# Side-chain replacements in a minibinder against a GyrI-like protein

Target sequence: MFTVKKIKAPVHIYFITQYPFPAGISKAWLELESYISERAGIKFYGVFDGQQYLAGCDSPNKLSVSRESLQEYIIPAGTYLAHTIHNWQDKKELIALTFQRMEEEPGCDKDSEDIEFYRSNTELVCLKSMK

Starting binder sequence: NKMSKKELRMLLAQIVGAGAITEESIERFASQFSGEKREAAISSLKKMLEMQKSGDPSIDEAAAELMKELGL

Predicted complex (target, then binder):
Amino acid sequence: MFTVKKIKAPVHIYFITQYPFPAGISKAWLELESYISERAGIKFYGVFDGQQYLAGCDSPNKLSVSRESLQEYIIPAGTYLAHTIHNWQDKKELIALTFQRMEEEPGCDKDSEDIEFYRSNTELVCLKSMK
Amino acid sequence: NKMSKKELRMLLAQIVGAGAITEESIERFASQFSGEKREAAISSLKKMLEMQKSGDPSIDEAAAELMKELGL
Repeated sequence: MFTVKKIKAPVHIYFITQYPFPAGISKAWLELESYISERAGIKFYGVFDGQQYLAGCDSPNKLSVSRESLQEYIIPAGTYLAHTIHNWQDKKELIALTFQRMEEEPGCDKDSEDIEFYRSNTELVCLKSMK
Repeated sequence: NKMSKKELRMLLAQIVGAGAITEESIERFASQFSGEKREAAISSLKKMLEMQKSGDPSIDEAAAELMKELGL
């Protein structure tokens, strides 16, 4: 069951590189995580545009890499379908199925990016833009 | 229910990237295809399962080749 979430202000996500599928997910996370020694207080995001995947975070100052090496993705303000996957690390196959189900919802922007918000170690919020 | 190409790419990447190739996940993925494409998915994923067991880094290239074969 999906809820509707209003994002009131753009969310700025910083990442190093986008990677093409299928290898892109593991490479993106390994690369981002290689620059992090302290995870506390950092919010992590995955974004998939249908061809490339990025792994990013909200805290560029906590990455041990120069700001010039970082790229920025902006989640626009707006209305989103939302669904939380609990204990997501044991259920990664549900991620694709969740976005598939969201694309079947009336009002979903099927062409928008799949947004993975890792709210905690146990909660992954799947977000998909509405029109 | 057939998944979109976008989400089939994600599903395959999650199975392979998590080291979660099993007989169950192979059938779940392959069930999205029929005929020769289904057989190719099963055959390639079984080969990738052996790569997973041995830690063969070629598994990502094999997954990419399967995506091309399946039109993903």

The target was a GyrI-like small molecule binding domain-containing protein from Bacteroidota. Its site comprised a hydrophobic patch (F21, I25, F48, Y53 and A96) bordered by charged residues, including K92, E93, E103 and D114. The 72-residue binder laid helix 1 across this patch, supported by its N-terminal loop and helices 2 and 4.

Structures and changes in binding were all computational predictions, unconfirmed by measurement. Each trial was built on and compared with the current lead, the best design up to that point. Below, target residues are labelled as such, and all others belong to the binder.

## The N-terminal edge

Trial 1 replaced E with A at position 7 in helix 1, where the glutamate lay against target F99 and Q100, close to the like charges of target E103 and D114. Predicted affinity was essentially unchanged, and the starting design was kept. A7 touched only target Q100, and M3, K6 and M10 also lost contacts. Relief from repulsion may have been offset by poorer packing.

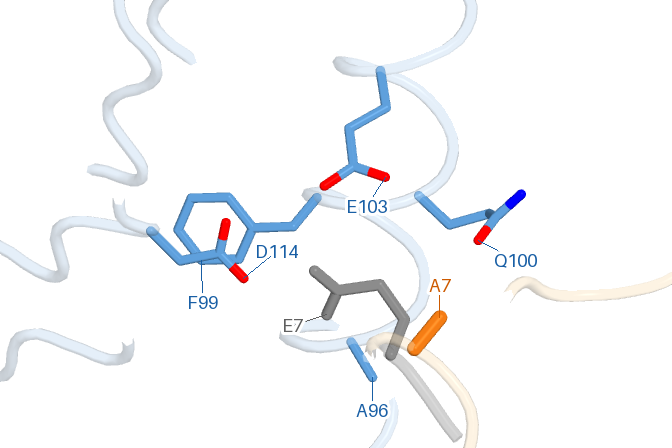
E to A at position 7, with the old side chain gray, the new one orange, and target residues including F99, Q100 and E103 blue. Each close-up shows one of several predicted models, with close polar atoms joined by dashes; only those that persist from model to model count as bonds in the text.

Trial 2 changed M to F at position 3, a loop residue resting on target A96, L97 and Q100. Computed binding went down sharply. The variant could not be placed reliably on the target, possibly because a rigid ring fitted this surface less readily than flexible methionine.

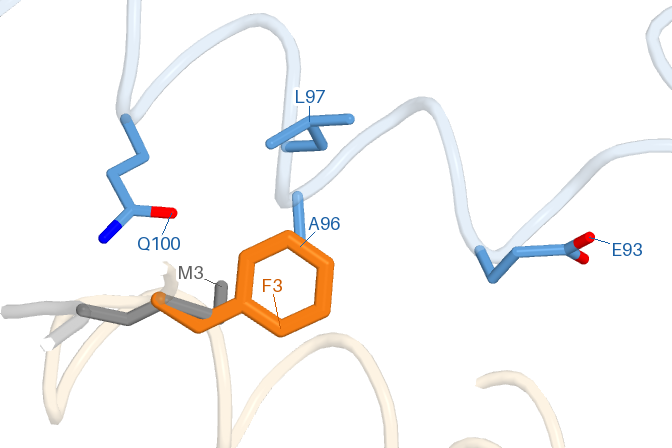
M to F at position 3, beside target A96, L97 and Q100.

## Helix 1 and the supporting helices

Trial 3 combined S to N at position 25 with D to E at position 60. S25, in helix 2, grazed target E93, while D60, in helix 4, touched target A23. Predicted affinity increased, and both replacements entered the current lead. Each residue kept its partner, and A18 gained a contact with target K92. These contacts did not reveal which replacement helped.

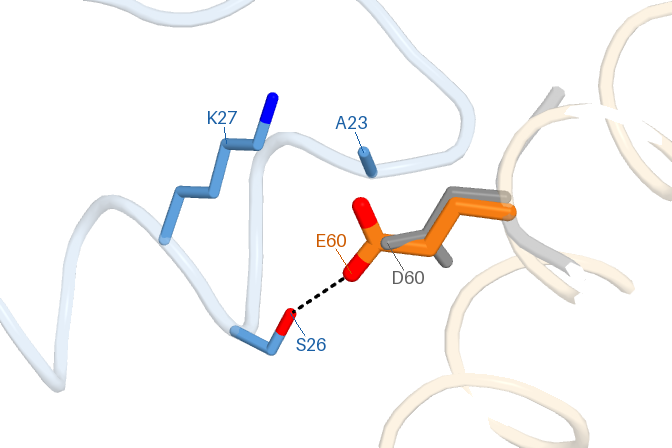
D to E at position 60, near target A23, S26 and K27.

Trial 4 changed M to F at position 10, where methionine reached from helix 1 into the hydrophobic patch around target F21, F48, Y53 and A96. The variant was inferior by the score. The ring reached target I95 and F99 but left target F21, suggesting that in this setting its bulk was accommodated at a cost.

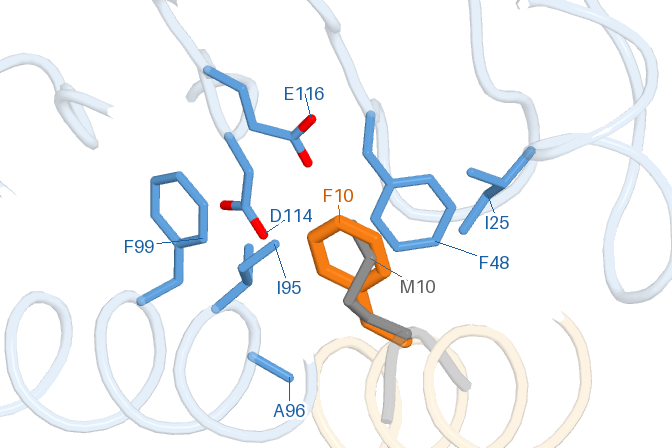
M to F at position 10, among target I25, F48, I95, A96 and F99.

Trial 5 paired E to Q at position 7 with Q to E at position 14. E7 touched target F99 and Q100, and Q14, further along helix 1, touched target I25 and K92. Predicted affinity decreased greatly, and no dependable complex emerged. A charge beside hydrophobic target I25 may have been costly, although neither replacement was tested alone.

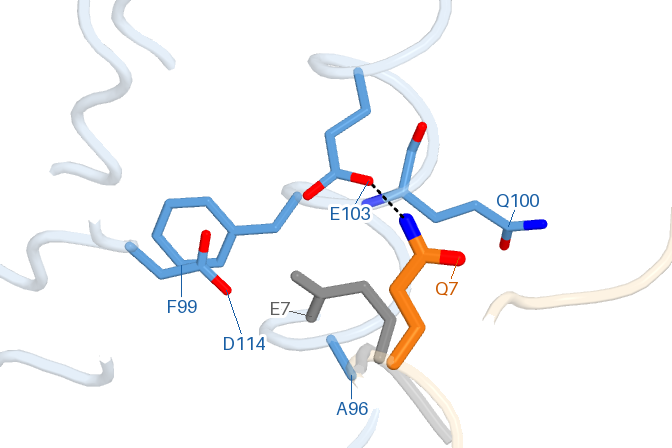
E to Q at position 7, with target F99, Q100, E103 and D114.

Trial 6 changed G to D at position 17 in helix 1, where glycine only brushed target S26. Computed binding went up, and D17 was carried forward. The aspartate lay against target I25, hydrogen-bonded to the backbone and side chain of target S26, and formed a salt bridge with target K92. It probably helped by engaging polar groups that glycine could not reach.

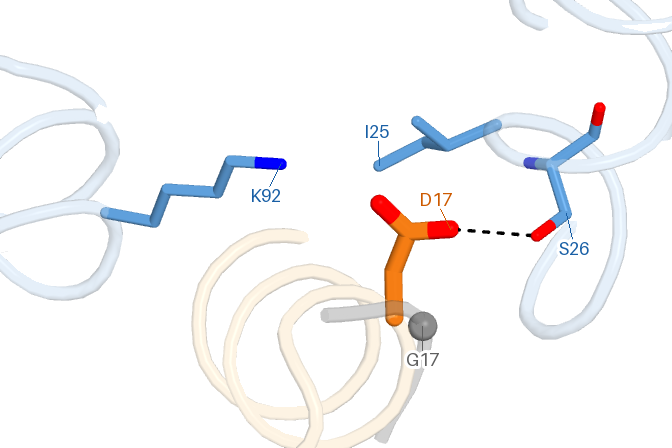
G to D at position 17, beside target I25, S26 and K92.

Trial 7 introduced M to E at position 10 and E to D at position 60, altering the residues on the hydrophobic patch and on target A23, respectively. The variant was far inferior by the score, and its placement was uncertain. Since the starting design had tolerated D60, the likelier cause was the cost of stripping water from a carboxylate at position 10.

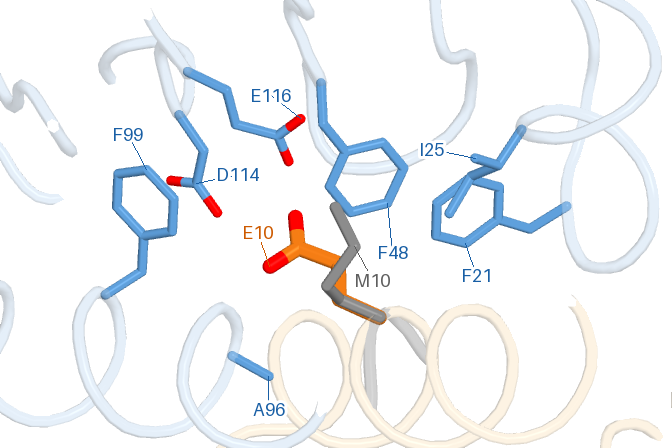
M to E at position 10, overlaid on the earlier design's pose, among target F21, I25 and F48.

Trial 8 changed E to R at position 60, again beside target A23. Predicted affinity decreased steeply, leaving no reliable contacts to inspect. Repulsion between the arginine and nearby target K27 was one plausible cause.

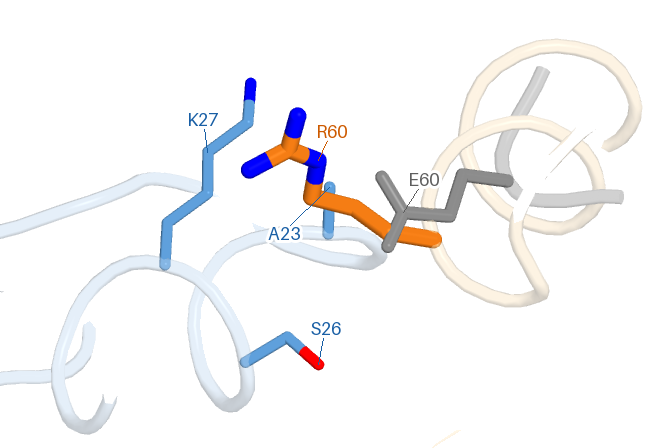
E to R at position 60, overlaid on the earlier design's pose, near target A23, S26 and K27.

## The hydrophobic patch and its margin

Trial 9 changed M to Y at position 3, where methionine touched target A96, L97 and Q100. Computed binding went down. Tyrosine kept the same partners and R9 gained a hydrogen bond to target Q51, so the contacts did not explain the loss. Both aromatic replacements at this position had nevertheless fared worse than methionine.

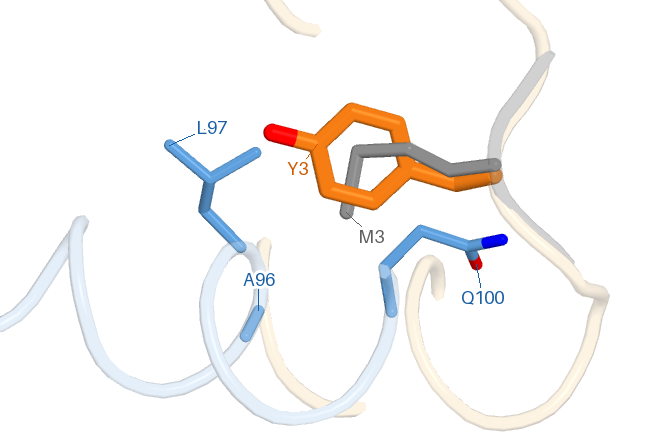
M to Y at position 3, with target A96, L97 and Q100.

Trial 10 combined M to F at position 10 with Q to L at position 14. M10 contacted target F21, F48, Y53 and A96, and Q14 contacted target I25 and K92. Predicted affinity increased, making this variant the current lead. F10 retained methionine's partners and added target I25, I95 and F99, while L14 met target I25, I95 and A96. Elsewhere, M3 lost touch with target A96, and A18 with target K92.

Because F10 alone had been unfavorable in trial 4, leucine one helical turn away may have completed a nonpolar surface that seated the ring better. However, D17 had also arrived in the interval, and L14 was never tested separately.

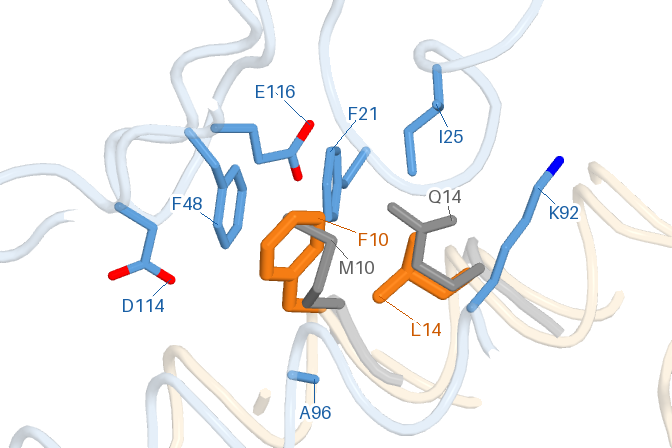
M to F at position 10 and Q to L at position 14, with target F21, I25, F48, K92 and A96.

Trial 11 changed A to F at position 13, where helix 1 met target F21 and P22. Computed binding went down markedly. The ring added target G24, I25 and F48, but F10 lost target F21, and both A63 and M67 lost target P22. The larger side chain apparently gained contacts by displacing its neighbours.

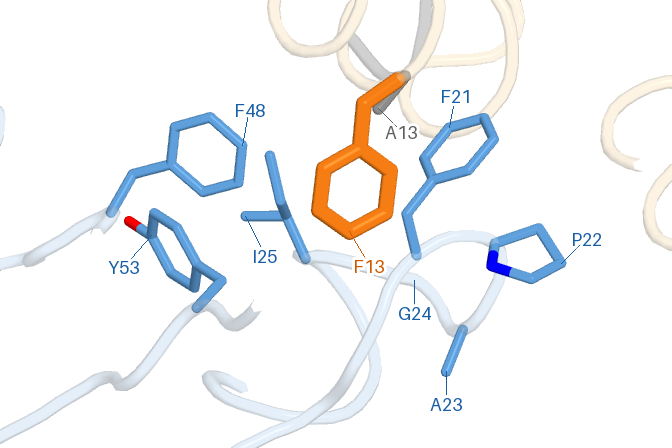
A to F at position 13, among target F21, P22, G24, I25 and F48.

## Helix 4 and the charged rim

Trial 12 changed E to Y at position 60, where glutamate touched target A23 and by now formed a salt bridge with target K27. The variant was superior by the score and became the current lead. Tyrosine kept target A23 and exchanged the salt bridge for a hydrogen bond to target S26. A18 regained target K92, while D17 lost packing against target S26. A long, neutral ring tipped with a hydroxyl may have suited this partly polar edge.

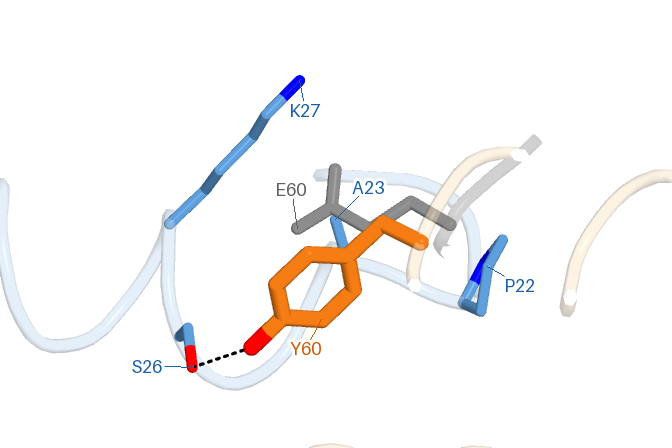
E to Y at position 60, near target P22, A23, S26 and K27.

Trial 13 paired K to N at position 6 with M to V at position 67. K6, in helix 1, touched target F48 and G50, hydrogen-bonded to the backbone of target S112 and formed a salt bridge with target D114. M67, in helix 4, covered target F21 and P22. A large decrease in predicted affinity followed, with no trustworthy binding geometry. Either shorter side chain, or both, may have failed to reach its partners.

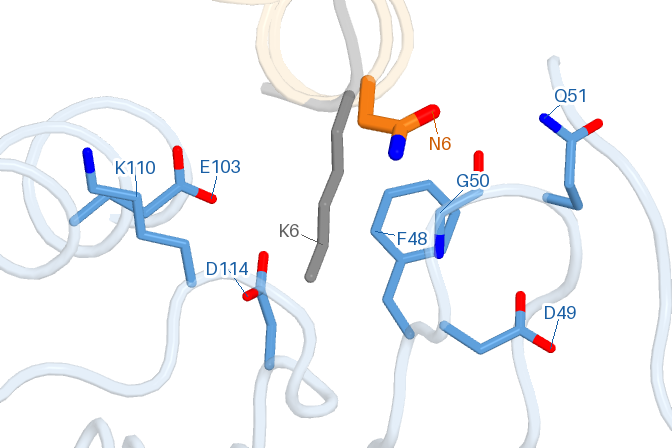
K to N at position 6, overlaid on the earlier design's pose, with target F48, G50 and D114.

Trial 14 combined R to L at position 9 with Y to H at position 60. R9, in helix 1, hydrogen-bonded to the backbone of target G50, and Y60 engaged target A23 and S26. Computed binding went far down, and the arrangement of the complex was unresolved. Leucine's side chain cannot donate a hydrogen bond, but its share of the loss was unknown.

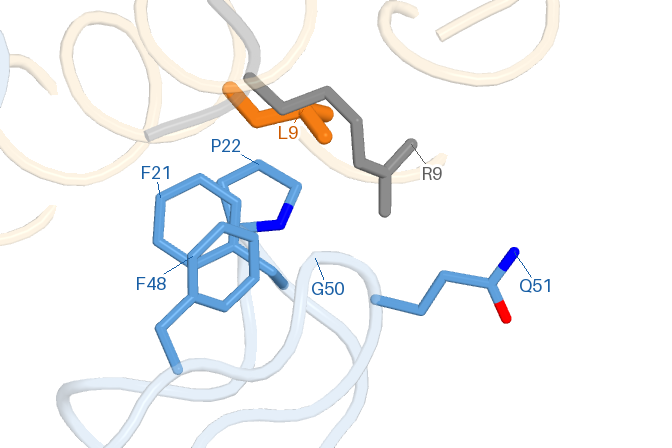
R to L at position 9, beside target F21, G50 and Q51.

Trial 15 made only the replacement of Y to H at position 60, against target A23 and S26. It was far inferior by the score, so histidine alone could have accounted for the previous result. H60 kept target A23 but lacked the hydrogen bond to target S26, and L14 lost a contact with target K92. The smaller ring probably spanned this edge less well.

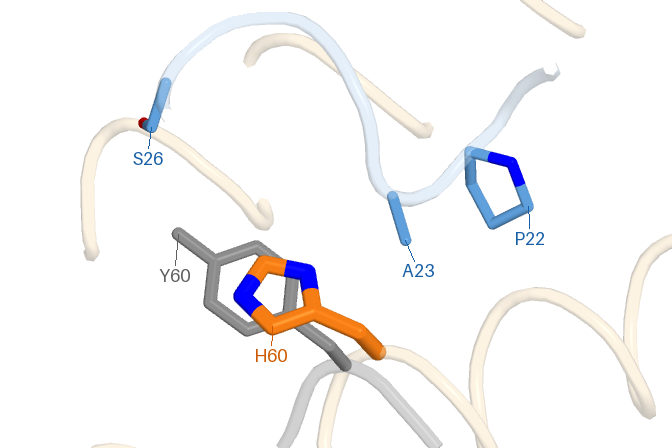
Y to H at position 60, with target P22, A23 and S26.

Trial 16 changed E to K at position 7, where glutamate still rested on target F99 and Q100 near acidic target E103 and D114. Predicted affinity increased, and K7 was retained. Lysine preserved the packing and formed salt bridges with both acids. Turning repulsion into attraction, which alanine could not do, apparently outweighed the proximity of target K128 and the loss of some hydrogen bonds from S4 and K6. Packing was also gained by D17 and Y60 on target S26, and by N25 on target E93.

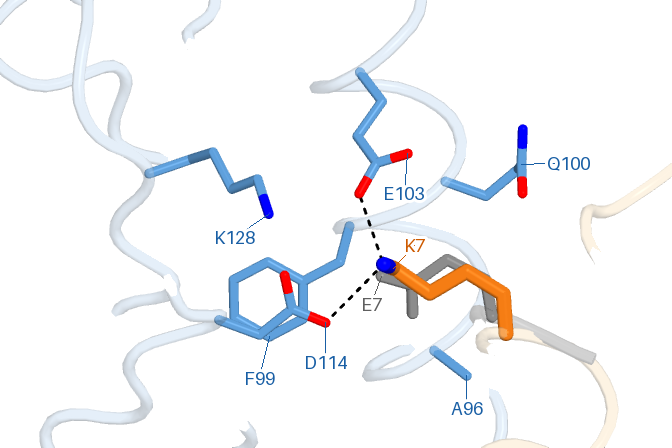
E to K at position 7, with target F99, Q100, E103, D114 and K128.

## The interface as a whole

The best design came from trial 16 and was far superior to the start by the score. It carried the new residues K7, F10, L14, D17, N25 and Y60.

Final binder sequence: NKMSKKKLRFLLALIVDAGAITEENIERFASQFSGEKREAAISSLKKMLEMQKSGDPSIYEAAAELMKELGL

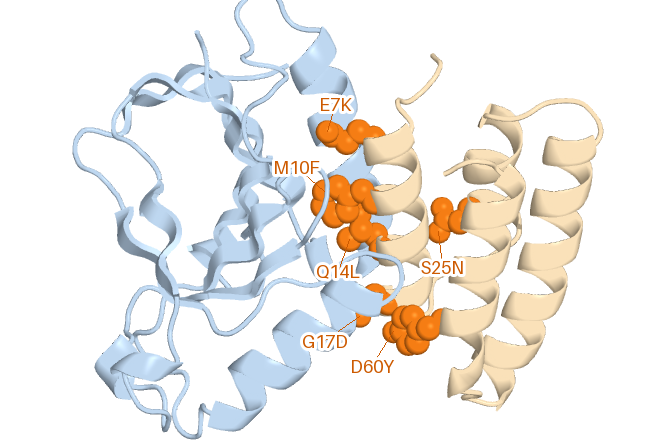
The final complex, with the target pale blue, the binder pale orange, and side chains that differ from the start as orange spheres.

The predictions favored a nonpolar centre on helix 1, with F10 and L14 together covering the target's hydrophobic patch and a small A13 leaving room for helix 4 at target P22. Around it they favored a positive residue at position 7 facing target E103 and D114, a hydrogen-bonding aspartate at 17 beside target S26, tyrosine at 60 against target A23 and S26, and flexible methionine at 3. K6, R9, N25 and M67 also lay at the interface, although their individual contributions were not isolated.

The predictions disfavored aromatic rings at positions 3 and 13, arginine or histidine at 60, and F10 introduced alone. On the weaker evidence of paired replacements, they also argued against acidic residues at 10 and 14 and shorter side chains at 6 and 67.